Researcher: The target is an ABM domain-containing protein from Bacillota: MAIRKEKFTMIKVAAQNNIKADKIDEFIAIAKNLVAETRKYDAGCVRYELLQDVKNPQLLTMLEEWDDQEALNNHLLSQHFKDAMATFAGYLEKPGEINLYKTLA

The starting binder is a nanobody, numbered sequentially rather than by an antibody scheme: EVQLVESGGGLVQPGRSLTLSCAASGFLFQYLTMGWYRQAPGKQRELVAAIGSRSSSYADSVKGRFTISRDNAKNSIYLQMNSLRPEDTALYYCAASLNYDLEEPDYWGQGTQVTVSS

Modelled complex:
């Protein structure tokens, strides 16, 4: 086995949210603002996309790519992220699921 | 901005069970890898168990006896400790990291004492 000294590895995130049926439009509006602020201000943001499940409109996912863990962590500590999360807390029907991945291929 | 508050420690007899709890404040709970470290007198602090969003891991010395779990609704993790032995006596710390592993935790609780003695 040969172990290389270093590989460039992006961090990918799938942050899945279960949104109350009567809050979907409000969530989307706030989430679009979060997308805009993240793309504008957060160094190392490669991708930040709001997705809606084609069969379940209450299931909304932020699909993200970051240069590295430090870039993601800076985003998580940003004021625009904190503000969005504080607002989203009232929109959730049940806890979501957040999964992090490194890219292998 | 993350604070970790442990509870559930105490004095128990060998063979008994105890459940430790750790609540995390703030919005970052689901991004955290969390877990439990312990430090017995005269020994180095050691990782006991860790839990991420879809995985958990255990030190060899506790496998089959301890179970880590998480409750996203309560922003909490738990350590169910069964079949306790005197060598499990230690100060147990909740730990959390924004990294995918718990090798260098970003946040620590103050610790809760577990003593297993006759």
């Amino acid at each position: 086995m040969a172990i290389r000294k270093e590989k460039f590895t992006m961090i990918k995130v799938a942050a899945q949210n279960n949104i109350k049926a009567d809050k979907i439009d409000e969530f989307i509006a706030i989430a679009k603002n979060l997308v805009a602020e993240t793309r504008k201000y957060d160094a190392g943001c490669v991708r930040y996309e709001l997705l809606q499940d084609v069969k379940n409109p209450q299931l909304l996912t932020m699909l993200e790519e970051w240069d590295d863990q430090e870039a993601l962590n800076n985003h998580l500590l940003s004021q625009h992220f904190k503000d969005a999360m504080a607002t989203f807390a009232g929109y959730l029907e049940k806890p979501g699921e957040i999964n992090l991945y490194k890219t292998l291929a | 901005e993350v604070q970790l508050v442990e509870s559930g420690g105490g004095l128990v007899q060998p063979g008994r069970s105890l459940t430790l709890s750790c609540a995390a404040s703030g919005f970052l709970f689901q991004y955290l890898t969390m877990g439990w470290y312990r430090q017995a007198p005269g020994k180095q602090r050691e990782l006991v168990a860790a839990i991420g969003s879809r995985s958990s891991s255990y030190a060899d010395s506790v496998k089959g006896r301890f179970t880590i779990s998480r409750d996203n609704a309560k922003n909490s993790i738990y350590l169910q400790m069964n079949s306790l032995r005197p060598e499990d006596t230690a100060l147990y710390y909740c730990a959390a990291s924004l990294n995918y592993d718990l090798e260098e935790p970003d946040y620590w609780g103050q610790g809760t004492q577990v003593t297993v003695s006759s």

How does it sit?

Modeller: Every structure and binding change here is computed, not measured in a laboratory. In the binder's CDR1 loop, Phe27 rests against target Lys82, Met85 and Ala86, Leu28 against Leu76, Gln30 against Ile98, and Tyr31 against Leu76, Phe81 and Ile98. In CDR2, Ser53 and Arg54 hydrogen-bond to Asn99 on a target strand. In CDR3, Leu98 touches target Asn73 and makes a backbone hydrogen bond to Gln69.

Researcher: Could Gln30→Tyr with Arg54→Tyr give the binder a tighter hold?

Modeller: No, a looser hold is predicted. Position 30 still meets target Ile98, but Tyr54 only grazes the target and lacks arginine's hydrogen bond to Asn99. That loss may matter, though the edits are not separated.

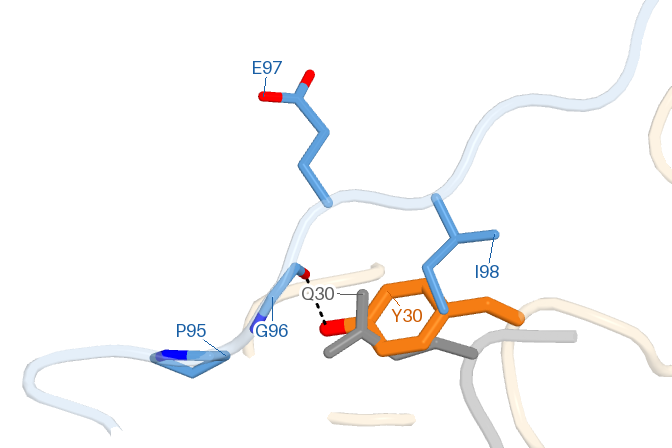
Gln30→Tyr near target Gly96 and Ile98, with the old side chain gray, the new one orange and target residues blue. The close-ups each come from a single predicted structure, whose polar contacts are dashed; a bond that most other predictions lack is treated as absent in the text.

Researcher: Does the Leu98→Ile variant represent an improvement?

Modeller: No, a large predicted regression. Leucine engages target Gln69 and Asn73, whereas the variant cannot be placed reliably. Isoleucine branches closer to the backbone, so shape seems to matter beyond hydrophobicity.

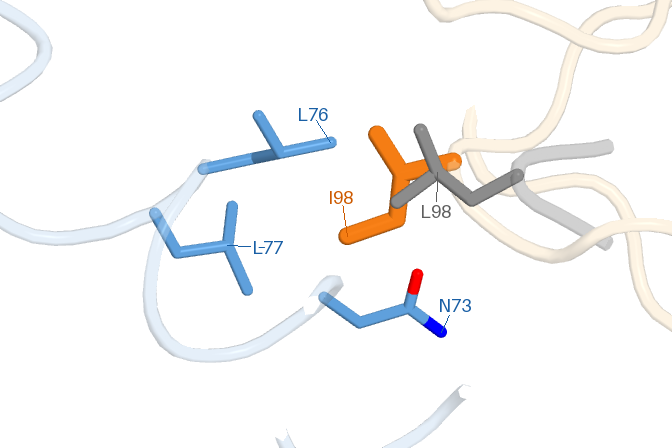
Leu98→Ile near target Asn73, Leu76 and Leu77.

Researcher: Does the variant with Tyr31→Met and Ser53→Gln hold on more tightly?

Modeller: Seemingly not; its modelled grip loosens greatly, and its position becomes uncertain. It replaces both the ring against target Leu76, Phe81 and Ile98 and the serine bonded to target Asn99. Either could be responsible.

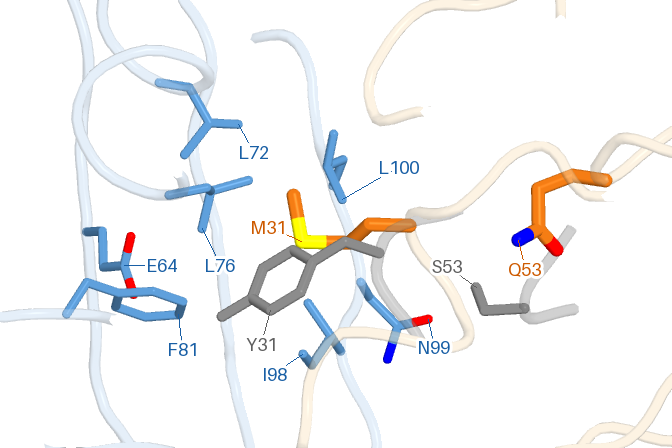
Tyr31→Met and Ser53→Gln near target Leu76, Phe81 and Asn99.

Researcher: Verdict on Tyr31→Ala with Ser53→Pro?

Modeller: Very detrimental in the prediction, with no dependable placement. Alanine probably leaves the target's hydrophobic patch uncovered, and proline has no hydroxyl to offer target Asn99.

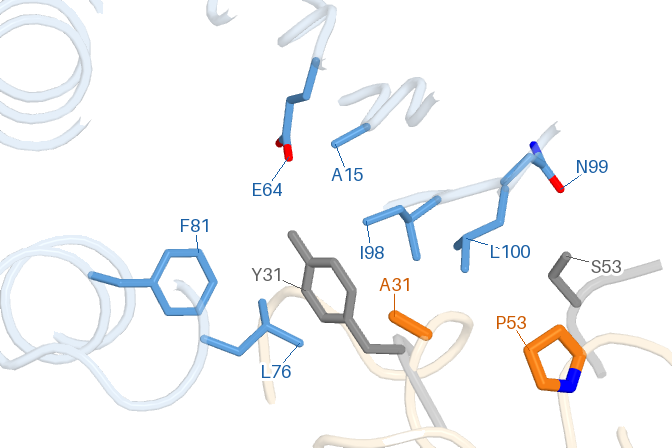
Tyr31→Ala and Ser53→Pro near target Phe81, Ile98 and Asn99.

Researcher: Following Tyr31→Phe, how does the binder compare with the baseline?

Modeller: It is predicted to bind worse. The ring still meets target Leu76, Phe81 and Ile98, so the contacts don't explain the drop, but tyrosine's hydroxyl appears useful.

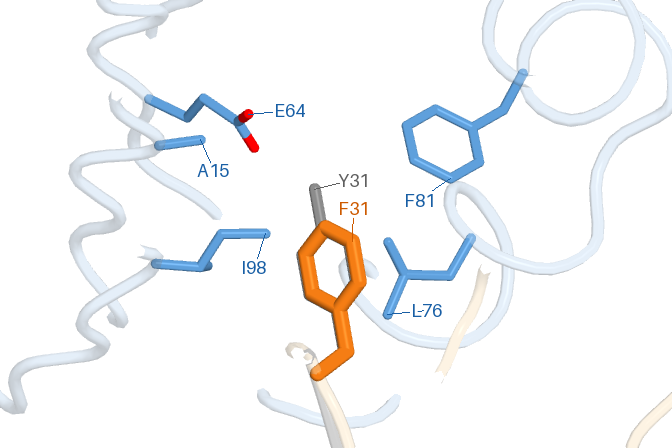
Tyr31→Phe near target Glu64, Leu76 and Phe81.

Researcher: What consequence do Tyr31→Asp and Asn99→Asp have?

Modeller: Computed binding becomes much weaker, and the pose is unresolved. Binder Asn99 only brushes target Gln69 and Asn73, while Tyr31 covers hydrophobic residues. Burying a charge there is a plausible cause, though not an isolated one.

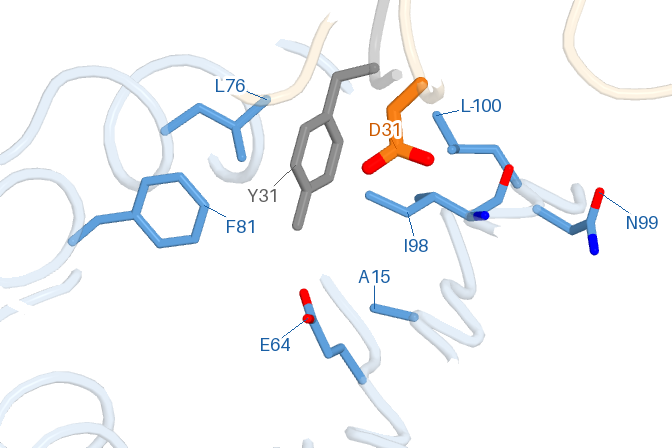
Tyr31→Asp laid onto the earlier pose, near target Leu76, Phe81 and Ile98.

Researcher: Could Phe27→Trp, Arg54→Asn, Leu98→Thr and Asn99→Gln tighten the hold?

Modeller: No, a far looser hold is expected. Contacts in all three binder loops are altered at once, and no trustworthy structure emerges to show which matters most.

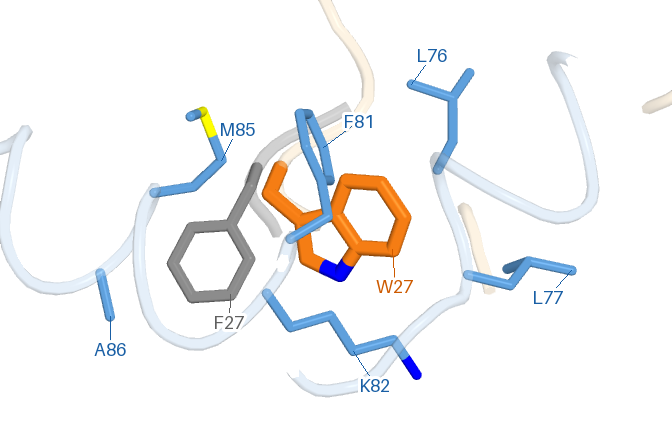
Phe27→Trp near target Lys82, Met85 and Ala86.

Researcher: Is Arg54→His with Tyr100→Ala an improvement?

Modeller: Yes, a predicted improvement, and both edits enter the baseline. Histidine keeps the hydrogen bond to target Asn99, perhaps more cheaply than flexible arginine. Binder position 100 has no stable contact before or after, so the contacts don't reveal which edit helps.

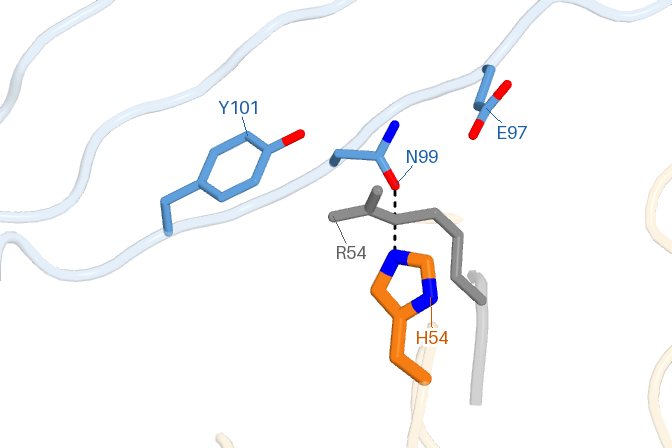
Arg54→His near target Glu97, Asn99 and Tyr101.

Researcher: Does the binder's Asn99→Tyr variant hold on more tightly?

Modeller: Seemingly yes, by the prediction, and it becomes the baseline. The residue trades a hydrogen bond to target Asn73 for packing against Gln69. A broad ring against that glutamine may be worth more than the lost bond.

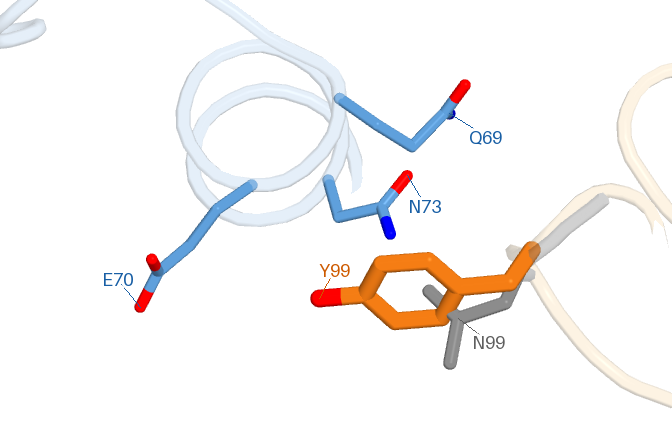
Binder Asn99→Tyr near target Gln69, Glu70 and Asn73.

Researcher: Verdict on Leu28→Ala, Gln30→Gly, Leu32→Tyr and Glu104→Asp?

Modeller: Strongly detrimental as modelled, leaving the placement unclear. The first two trim residues that touch target Leu76 and Ile98 and hydrogen-bond to the Gly96 backbone, which may be the cost. The other two positions have no lasting contact in the baseline.

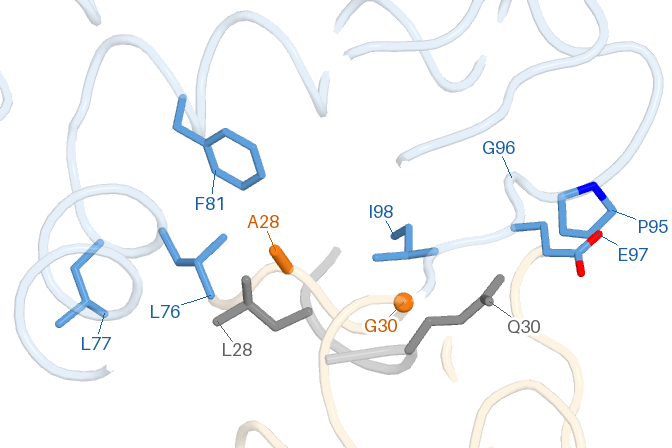
Gln30→Gly and Leu28→Ala near target Leu76, Gly96 and Ile98.

Researcher: Following Leu28→Ile, Leu32→Tyr, Gly52→Ser and Asp106→Leu, how does the binder compare?

Modeller: It is predicted to bind better, and all four carry forward. The pose shifts, with Ile28 meeting target Phe81 instead of Leu76. Two previously unengaged positions join in: Tyr32 hydrogen-bonds to target Asn73 and leans on Leu76, while Leu106 lies against target Gln69 and Asn73. Ser52 stays unengaged.

Binder Ser97 also gains a hydrogen bond to target Gln69, Leu98 exchanges target Leu77 for Gln69 and Leu72, and Phe27 leaves target Met85 and Ala86. Fuller coverage around Gln69 and Asn73 probably helps, but no single edit can take the credit.

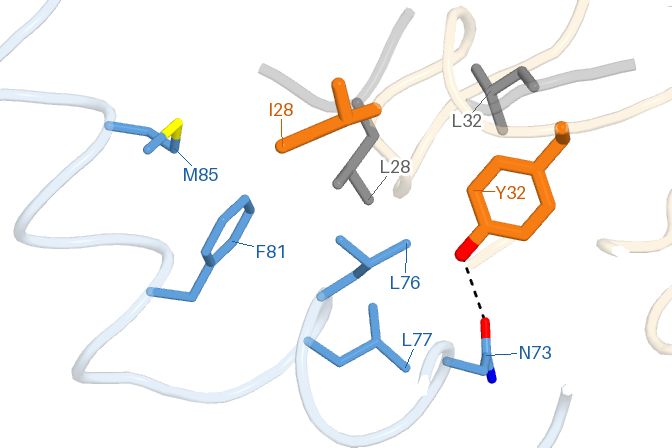
Leu28→Ile and Leu32→Tyr near target Asn73, Leu76 and Phe81.

Researcher: What consequence do Ser53→Asn, Tyr99→Asp, Glu103→Asp and Leu106→Gln have?

Modeller: Predicted binding becomes far weaker, without a credible pose. Binder Ser53 and Glu103 are marginal contacts, so suspicion falls on losing Tyr99, which by now spans target Thr9, Ile11 and Gln69, or the nonpolar surface of binder Leu106.

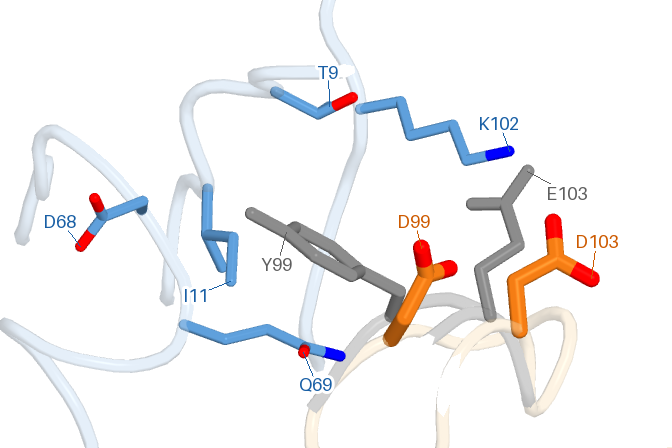
Tyr99→Asp and Glu103→Asp near target Thr9, Ile11 and Gln69.

Researcher: Could Tyr32→Met give a tighter hold?

Modeller: No, a much looser one is predicted. Methionine merely skims target Asn73, losing the hydrogen bond and the Leu76 contact. Binder Tyr31 and Leu98 also lose target Phe81 and Leu76 respectively, suggesting that Tyr32 steadies the surrounding interface.

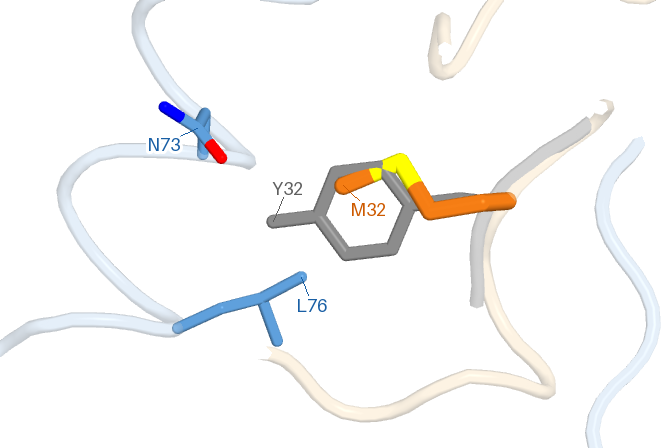
Tyr32→Met near target Asn73 and Leu76.

Researcher: Does Tyr32→Asn with Leu106→Ile improve binding?

Modeller: No, it is a large computed regression with no settled placement. Asparagine may be too short to bridge target Asn73 and Leu76, and isoleucine may fit differently against Gln69.

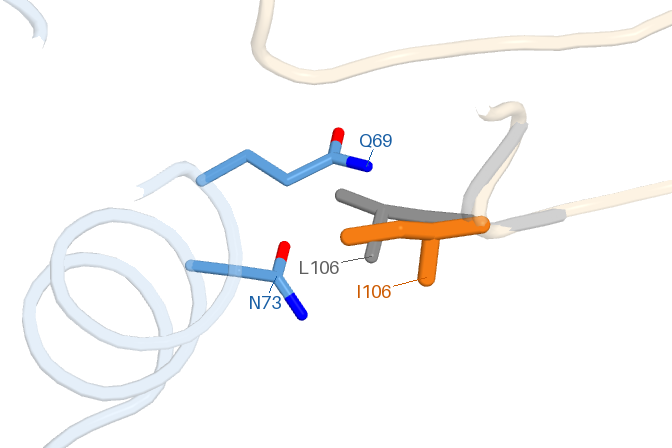
Leu106→Ile laid onto the earlier pose, near target Gln69 and Asn73.

Researcher: Does the variant with Gln30→Tyr, Leu98→Val, Glu104→Leu and Leu106→Tyr hold on more tightly?

Modeller: Seemingly not; its predicted grip loosens sharply, in a different pose. Tyr30 gains a hydrogen bond to target Asn17 and packing around Pro95. However, Val98 keeps only target Leu76 from leucine's broad footprint, position 104 loses its backbone bond to target Gln69, and Tyr106 moves to target Leu77. The gains apparently cannot offset the losses around Gln69.

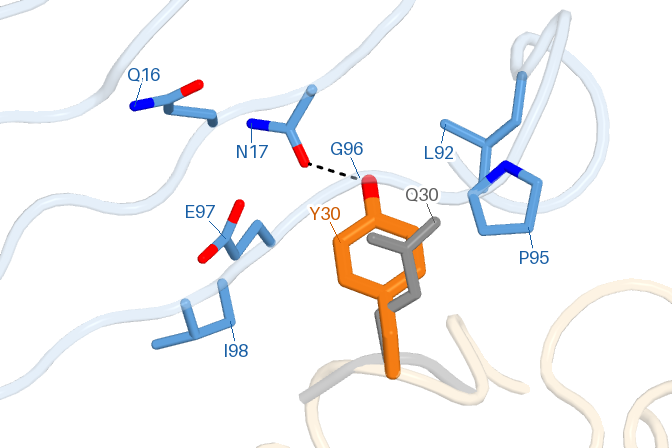
Gln30→Tyr near target Asn17 and Pro95, with the old binder laid onto the new pose.

Researcher: Verdict on Ser97→Arg?

Modeller: Highly detrimental, as computed. Serine's hydrogen bond to target Gln69 disappears, and binder Tyr99 lets go of Gln69 while picking up target Lys102. Binder Glu103 gains contact with Gln69, but arginine is probably too bulky for the original arrangement.

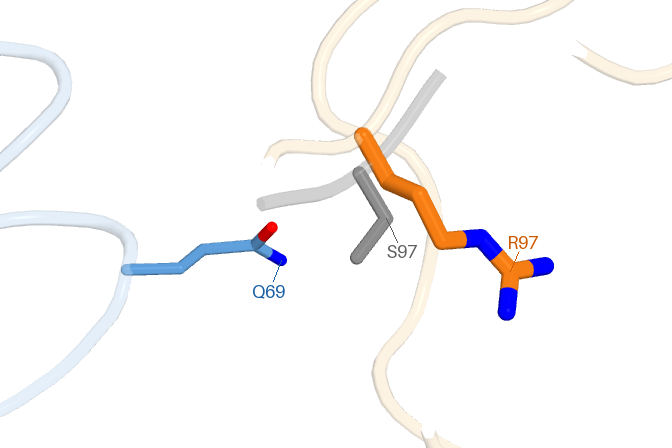
Ser97→Arg beside target Gln69.

Researcher: Following Ser53→Asn, how does the binder compare?

Modeller: It is expected to bind comparably, and the baseline keeps serine. Serine lightly touches target Ile98 and Asn99, and asparagine just Ile98, so little seems at stake in this swap.

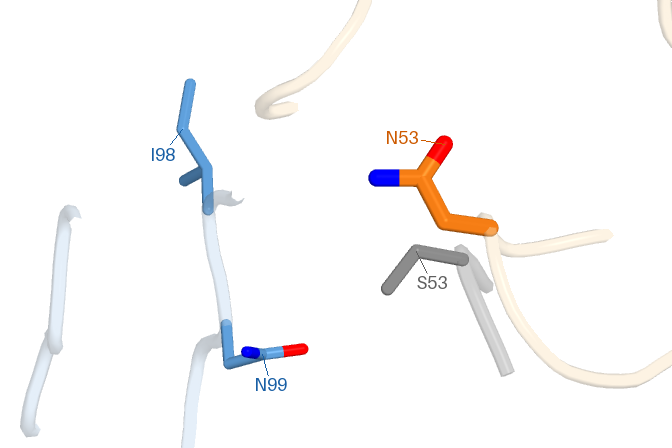
Ser53→Asn near target Ile98 and Asn99.

Researcher: What consequence do His54→Ser, Ser97→Asn, Tyr99→Trp and Leu106→Ser have?

Modeller: Modelled binding becomes much weaker. Positions 54 and 97 lose their hydrogen bonds to target Asn99 and Gln69. Trp99 keeps target Ile11 but exchanges Thr9 and Gln69 for Tyr101 and Lys102. As the pose shifts, binder Tyr31 leaves target Leu76 and Phe81. New contacts, including a bond from Ser106 to target Gln69, seem insufficient compensation.

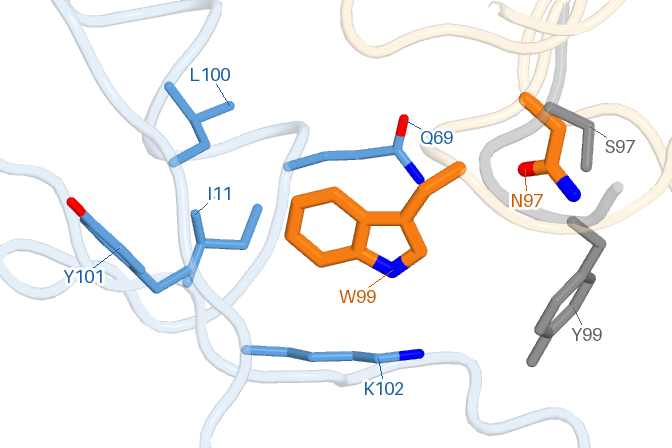
Tyr99→Trp and Ser97→Asn near target Ile11 and Gln69, with the old binder laid onto the new pose.

Researcher: Could Gln30→Phe with Glu104→Asn tighten the hold?

Modeller: No, the predicted hold is far looser. Phe30 settles against target Leu92 and Pro95 through Glu97, while position 104 loses its backbone bond to target Gln69. The binder shifts, and although its Tyr31 gains target Ala15 and Met85, it loses Leu76. Binder Ile28 leaves target Phe81, and Tyr32 loses its bond to target Asn73. The new ring may pull CDR1 out of place, though either edit could be responsible.

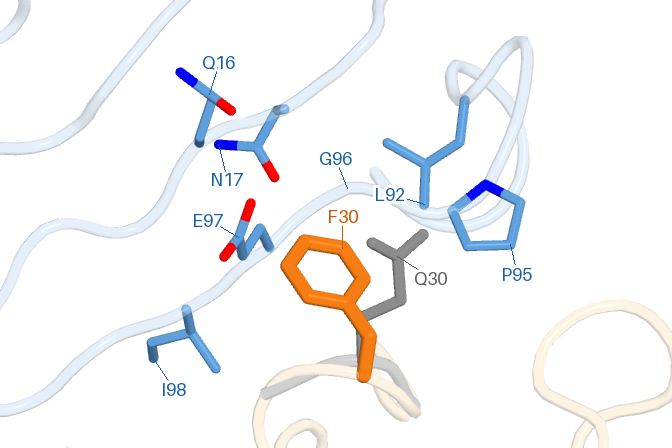
Gln30→Phe near target Leu92 and Pro95, with the old binder laid onto the new pose.

Researcher: Which design is best overall?

Modeller: The one carrying Leu28→Ile, Leu32→Tyr, Gly52→Ser, Arg54→His, Asn99→Tyr, Tyr100→Ala and Asp106→Leu. It is predicted to bind far better than the start, with a confidently modelled interface.

Its sequence is: EVQLVESGGGLVQPGRSLTLSCAASGFIFQYYTMGWYRQAPGKQRELVAAISSHSSSYADSVKGRFTISRDNAKNSIYLQMNSLRPEDTALYYCAASLYADLEEPLYWGQGTQVTVSS

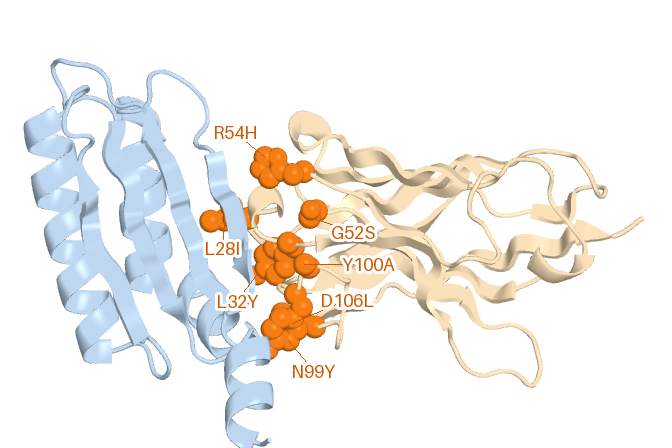
The final complex, with the target pale blue, the binder pale orange and side chains differing from the start as orange spheres.

Researcher: What does this target want from a binder?

Modeller: The predictions favor surrounding the target's helical Gln69 and Asn73 with both hydrogen bonds and packing. On the binder, that means a small Ser97, leucines at 98 and 106, the backbone of Glu104, and tyrosines at 32, 99 and 107, whose rings can pack while their hydroxyls can bond.

They also favor covering the target's hydrophobic Leu76, Phe81 and Ile98 with binder Tyr31, supported by aliphatic Ile28, and keeping a hydrogen-bonding side chain such as His54 opposite target Asn99.

In the binder, they argue against isoleucine at 98, phenylalanine at 31, methionine at 32 and arginine at 97. Aspartate at 31 or 99 and aromatics at 30 also fare poorly, though they appear only alongside other edits. Extra contacts at the edge are not predicted to pay when the central ones are lost.